Mutations in a minibinder against a Nisaea Hpt domain-containing protein

The target was an Hpt domain-containing protein from Nisaea, possibly just one domain of it. The site was a mostly helical surface, with a hydrophobic stretch bordered by charged residues. All structures and binding effects described here were computed, and none was measured.

Target sequence: MSPAVLRRLEAVVNESRERFVVDLAGRLRTLRAAVQELIDGNMEQRDLLSLVFDESLQIKGMGGTIGYNVLSLIATTLNDFVTGRTKIGRIQFEILQLHIDAMYVVIADRITDNGGILEDQVLSGLRTAVRKFG

Starting binder: SDLLAALRAVRKQAIDILKQIREVRRRLRKNPSEDDKERYKILLEQLTAVFETFSDLAQAAEEEED

In silico complex, binder last:
Amino acid sequence: MSPAVLRRLEAVVNESRERFVVDLAGRLRTLRAAVQELIDGNMEQRDLLSLVFDESLQIKGMGGTIGYNVLSLIATTLNDFVTGRTKIGRIQFEILQLHIDAMYVVIADRITDNGGILEDQVLSGLRTAVRKFG
Amino acid sequence: SDLLAALRAVRKQAIDILKQIREVRRRLRKNPSEDDKERYKILLEQLTAVFETFSDLAQAAEEEED
Repeated sequence: MSPAVLRRLEAVVNESRERFVVDLAGRLRTLRAAVQELIDGNMEQRDLLSLVFDESLQIKGMGGTIGYNVLSLIATTLNDFVTGRTKIGRIQFEILQLHIDAMYVVIADRITDNGGILEDQVLSGLRTAVRKFG
Repeated sequence: SDLLAALRAVRKQAIDILKQIREVRRRLRKNPSEDDKERYKILLEQLTAVFETFSDLAQAAEEEED
């Protein structure tokens, strides 16, 4: 493969990643808005949990596809946490909000590395909270 | 309750620490410095402590609700 062809391929891949990042950020804004609607009394827990289930599954899949492994793992943990739930207590709600906020920070930094020190500490902390109350 | 309010505050602190880590990582990628490397190490230690505090507060809040 010529150097020129390789550079063009890399540009196409990078452009596709940027479009996915924009889409993922939009999904996370939707989740944060829905959390606020629940707090304001404008949404039922059932509807929020259904939305979180659907969106975390999409974020898991899209994140893994474009190499955003930290984002994908956080989304997987959140998806597992809400699977089959129609109600959550106040503590579980704080755990849910922590996952959503963490994903938003991670995507804004465009973190794509596996196994970094930040990745390990974020995942470990979130998994510990879920394990204690999941 | 006071425990739930504390839990919320610690969650927000965790997110703020994550934002600071993001900024330090951005600076390190552009121009590594020993000051930023030390700050990054300190922020990672603070993040660990804040997650432990969050978990402890969540446990205490659950026990209070029982």

The 66-residue binder laid two helices on the site. Helix 1 carried arginines toward the target's E94, D101 and D109, while helix 2 rested on hydrophobic residues including L98, V122 and F133. Below, residues numbered up to 66 belong to the binder and higher numbers to the target. Each step began from the working design, the best one so far.

1. L47F was predicted to bind worse than the starting design. L47, in helix 2, had only grazed target L118, Q121 and V122. The variant could not be docked reliably, so its contacts offered no explanation, and leucine stayed.

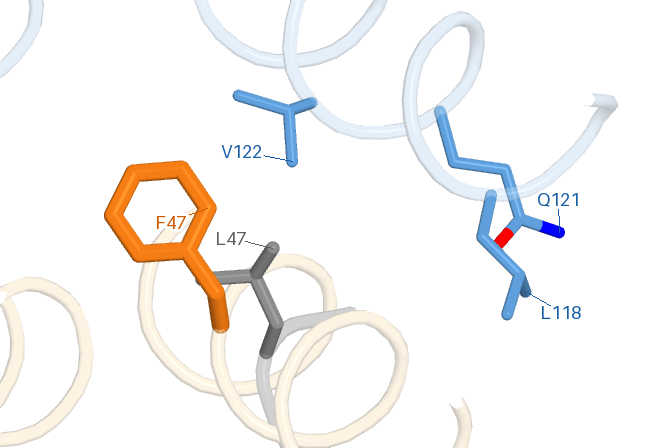
L47F beside target L118, Q121 and V122, with the old side chain gray, the new one orange and target residues blue. Only one of the repeated predictions is pictured each time, with dashes for its possible hydrogen bonds; a bond that most other predictions lack is treated as absent in the text.

2. S55F with E65D improved predicted binding, and both entered the working design. In helix 2, S55 had leaned on target K132, whereas F55 lay across G125, T128 and A129. D65 lost the salt bridge E65 had made with R90. The ring covering those small residues was the likelier source of the gain, though neither mutation was tested alone.

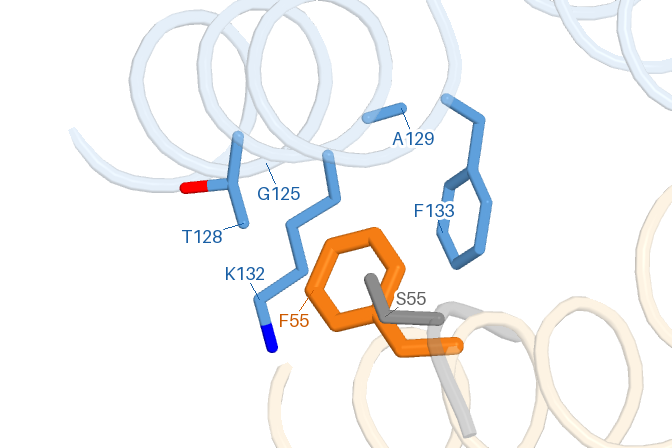
S55F with target G125, T128, A129, K132 and F133.

3. A58I with E62D gave a far worse predicted binder and was dropped. Both helix 2 residues had touched target F133, and E62 also I91. Isoleucine may have crowded this spot, or aspartate fallen short, but no dependable model of the complex emerged.

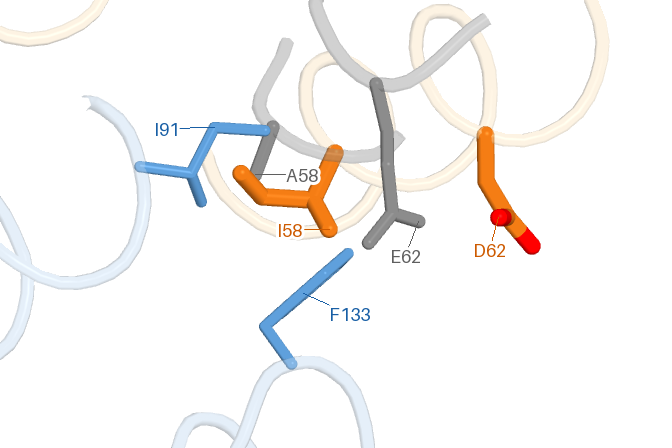
A58I and E62D laid onto the earlier design's pose, near target I91 and F133.

4. With L57V, predicted binding improved, and the mutation was kept. Neither side chain at this helix 2 position held a steady target contact. F55 reached target F133 while F51 left V122, so the effect was presumably indirect.

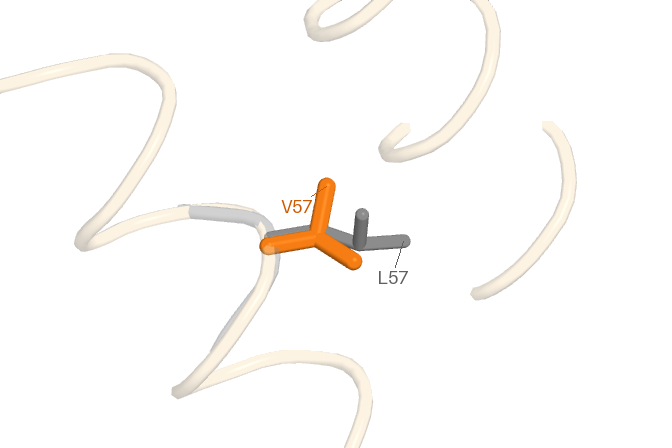
L57V, with no target residue close enough to draw.

5. A58G was computed to be about neutral and was not adopted. A58 had rested on target F133, while glycine merely brushed I91 and F133, and F55 traded F133 for K132. The alanine methyl apparently contributed little.

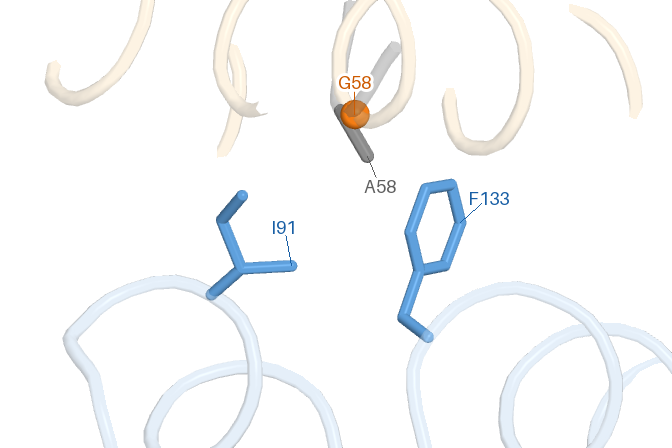
A58G beside target I91 and F133.

6. L4H, I15P, L44K and A58S together were predicted to bind far worse, and the set was discarded. L4 had contacted target R90, I15 D101, A58 F133, and L44 I117, L118 and Q121. The variant had no trustworthy placement. Proline inside helix 1 and a charge against hydrophobic residues were plausible but unproven causes.

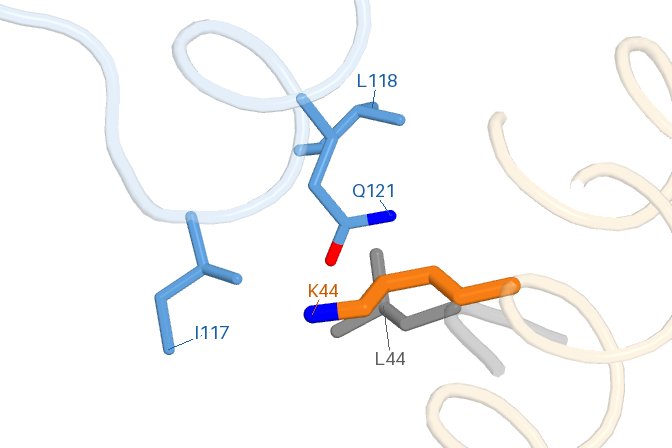
L44K laid onto the earlier design's pose, near target I117, L118 and Q121.

7. R22D sharply impaired predicted binding and was rejected. R22, in helix 1, had lain against target A108 and D109. Aspartate put a negative charge next to D109, and repulsion probably outweighed the salt bridge that binder R26 now made there.

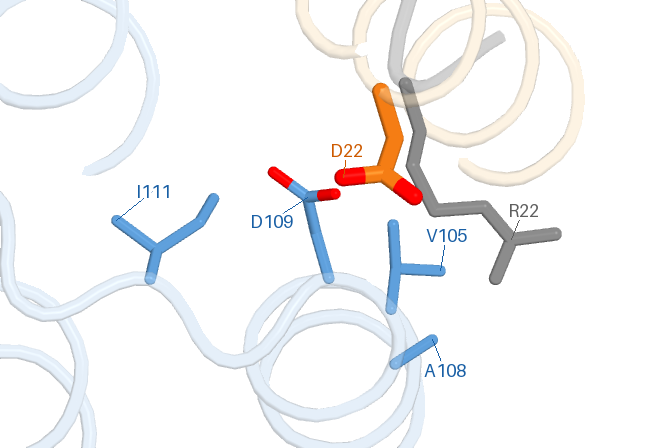
R22D with target V105, A108, D109 and I111.

8. E23Q with L47F gave a better predicted binder, and both were carried forward. Position 23, in helix 1, had no steady contact before or after. F47 settled onto target L118, Q121 and V122, which leucine had hardly reached, and binder L18 gained L118 and V122. Since L47F alone had lost in step 1, its value seemed to depend on Q23 or the mutations kept in between.

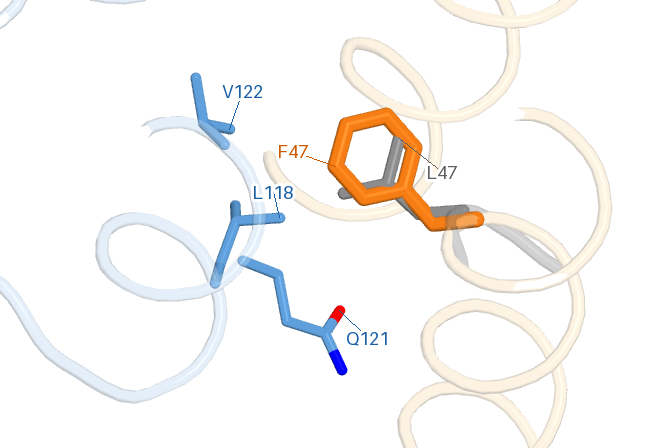
L47F with target L118, Q121 and V122.

9. With L7I and L44V, predicted binding deteriorated greatly, and neither was kept. I7, in helix 1, held target I91 but lost E94. V44, in helix 2, gave up I117 and L118 and only skimmed Q121. Both side chains branch close to the backbone and may have lacked leucine's reach.

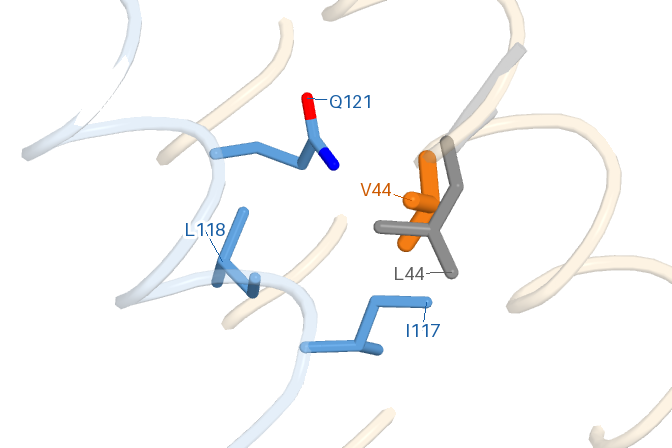
L44V with target I117, L118 and Q121.

10. I15H with L44F was computed to be strongly destabilizing and was set aside. H15 hydrogen-bonded to target D101 but lost isoleucine's contact with L98, and F44 kept L118 but not I117. Binder L18 and F47 also came off L118. The new polar bond apparently could not repay the lost hydrophobic packing.

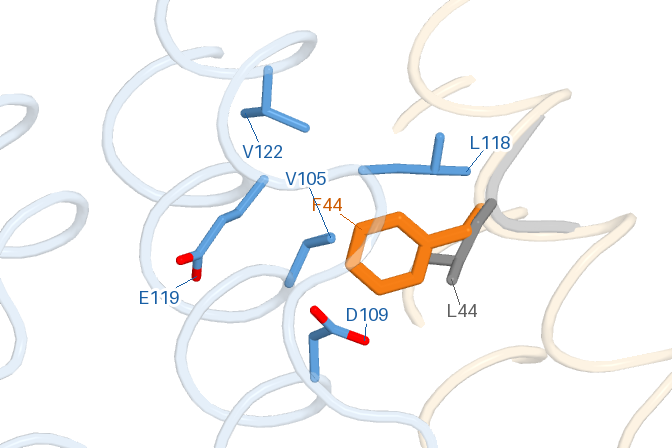
L44F with the old binder laid onto the new pose, showing target V105, D109, L118, E119 and V122.

11. L4F with R11Q was predicted to bind worse, so the working design stood. In helix 1, F4 added target I91 to its R90 contact. Q11 still touched E94 and L98 but lost arginine's salt bridges to E94 and D101 and its hydrogen bond to Q97. Removing the positive charge between those acids was the likelier cost.

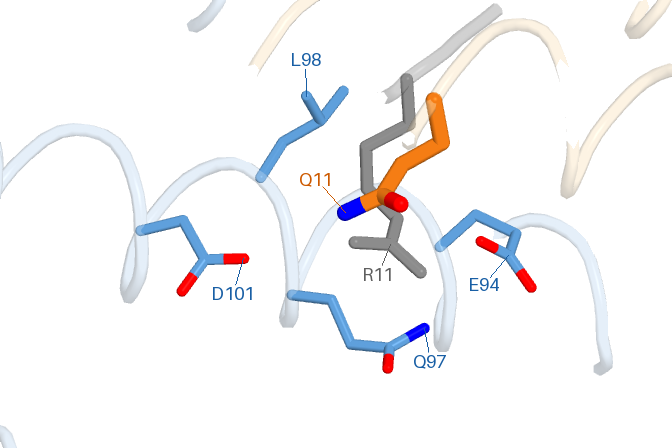
R11Q with target E94, Q97, L98 and D101.

12. K19H with R22G improved predicted binding, and both were kept. In helix 1, K19 had touched target V105, whereas H19 hydrogen-bonded to D109, as Q23 now did. Glycine gave up R22's contacts with V105 and A108 and its salt bridge to D109. Binder I15 and L18 gained A102, suggesting that the helix had reseated. Set against step 7, this implied that the trouble there was the added acid more than the missing arginine.

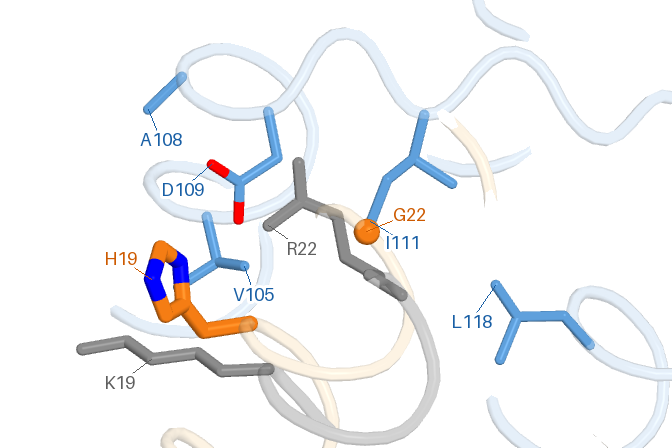
R22G and K19H with target V105, A108, D109, I111 and L118.

13. D66Q made no real change in predicted binding and was left out. Neither residue at the binder's tail engaged the target steadily, and the lost contacts of Q23 with target D109 and E62 with F133 had no evident cost.

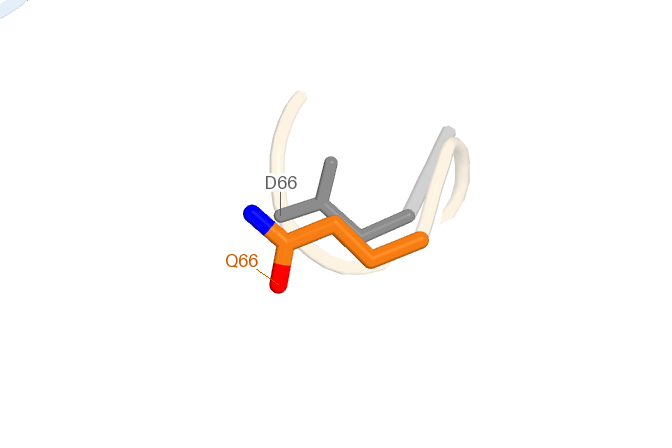
D66Q, with no target residue close enough to draw.

14. With L7M and R8I, predicted binding deteriorated, and both were dropped. M7 preserved leucine's contacts with target I91 and E94. I8 scarcely reached E94, so losing R8's salt bridge to it was the more probable cause.

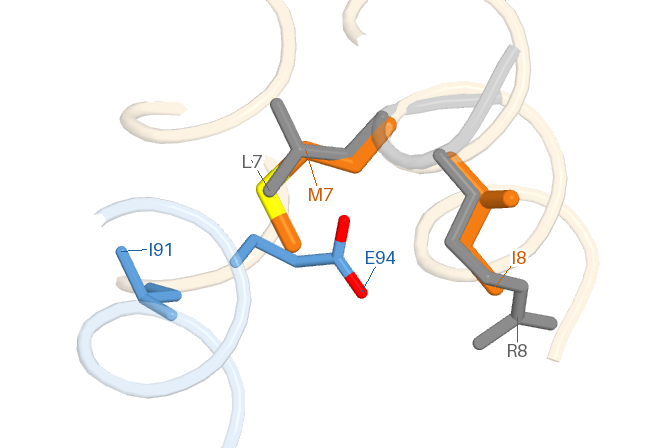
L7M and R8I beside target I91 and E94.

15. R8E with A58V was computed to be strongly destabilizing and was not kept. E8 replaced the salt bridge to target E94 with a like-charge approach, a likely penalty. V58 touched I91 as well as F133, but binder F55 lost F133, so crowding may also have contributed.

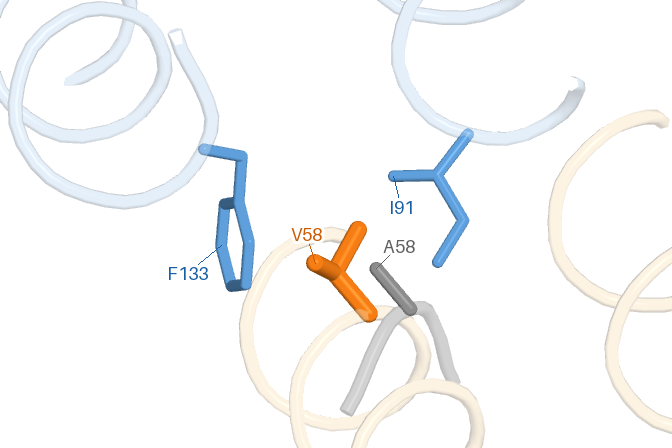
A58V beside target I91 and F133.

16. L4D, A14V, A58S and E62K together were predicted to bind better and were all adopted. In helix 1, D4 turned a packing contact with target R90 into a salt bridge, and V14 packed against L98, which alanine had barely reached. In helix 2, S58 and K62 both stayed on F133, though position 62 lost I91. The gain came despite R8 losing its salt bridge to E94, and could not be assigned to any one mutation.

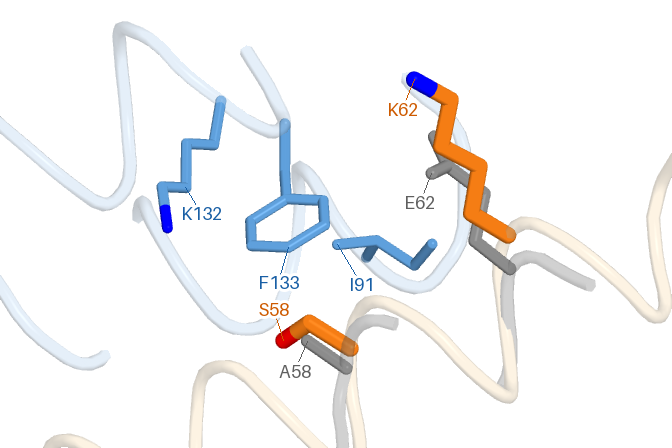
E62K and A58S with target I91, K132 and F133.

The step 16 design was the best overall, with a confidently modelled interface and far better predicted binding than the start. It carried L4D, A14V, K19H, R22G, E23Q, L47F, S55F, L57V, A58S, E62K and E65D.

Final binder: SDLDAALRAVRKQVIDILHQIGQVRRRLRKNPSEDDKERYKILLEQFTAVFETFFDVSQAAKEEDD

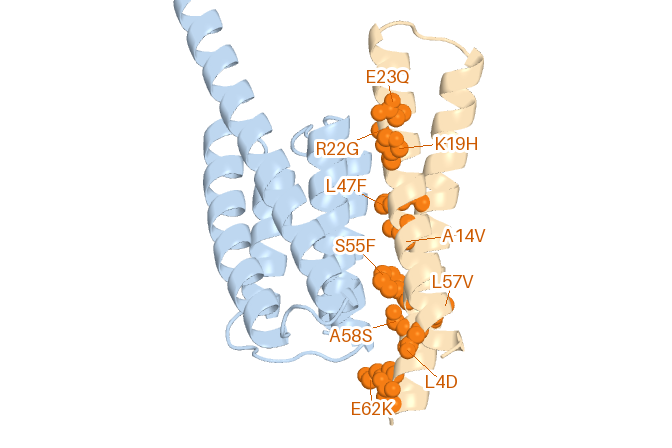
The final complex, with the target pale blue, the binder pale orange and side chains that differ from the start as orange spheres.

The predictions favored a hydrophobic center with matched charges around it. On helix 2, binder F47, F51, F54 and F55 covered the target from I95 and L98 across to V122, A129 and F133, although F47 was favored only in the later context. On helix 1, V14, I15 and L18 supplied aliphatic packing on L98, A102 and L118. Around them, the favored partners were R11 for target E94 and D101, hydrogen-bonding H19 and Q23 for D109, R25 and R29 near D113, and acids at 4, 64 and 65 for R90.

The predictions disfavored an acid at binder position 22, facing target D109, and probably at 8, facing E94. Every variant that replaced L7, R8, R11, I15 or L44, or put a branched side chain at 58, also fared worse, though always alongside other mutations. The safer reading was to keep those residues and leave position 58 small.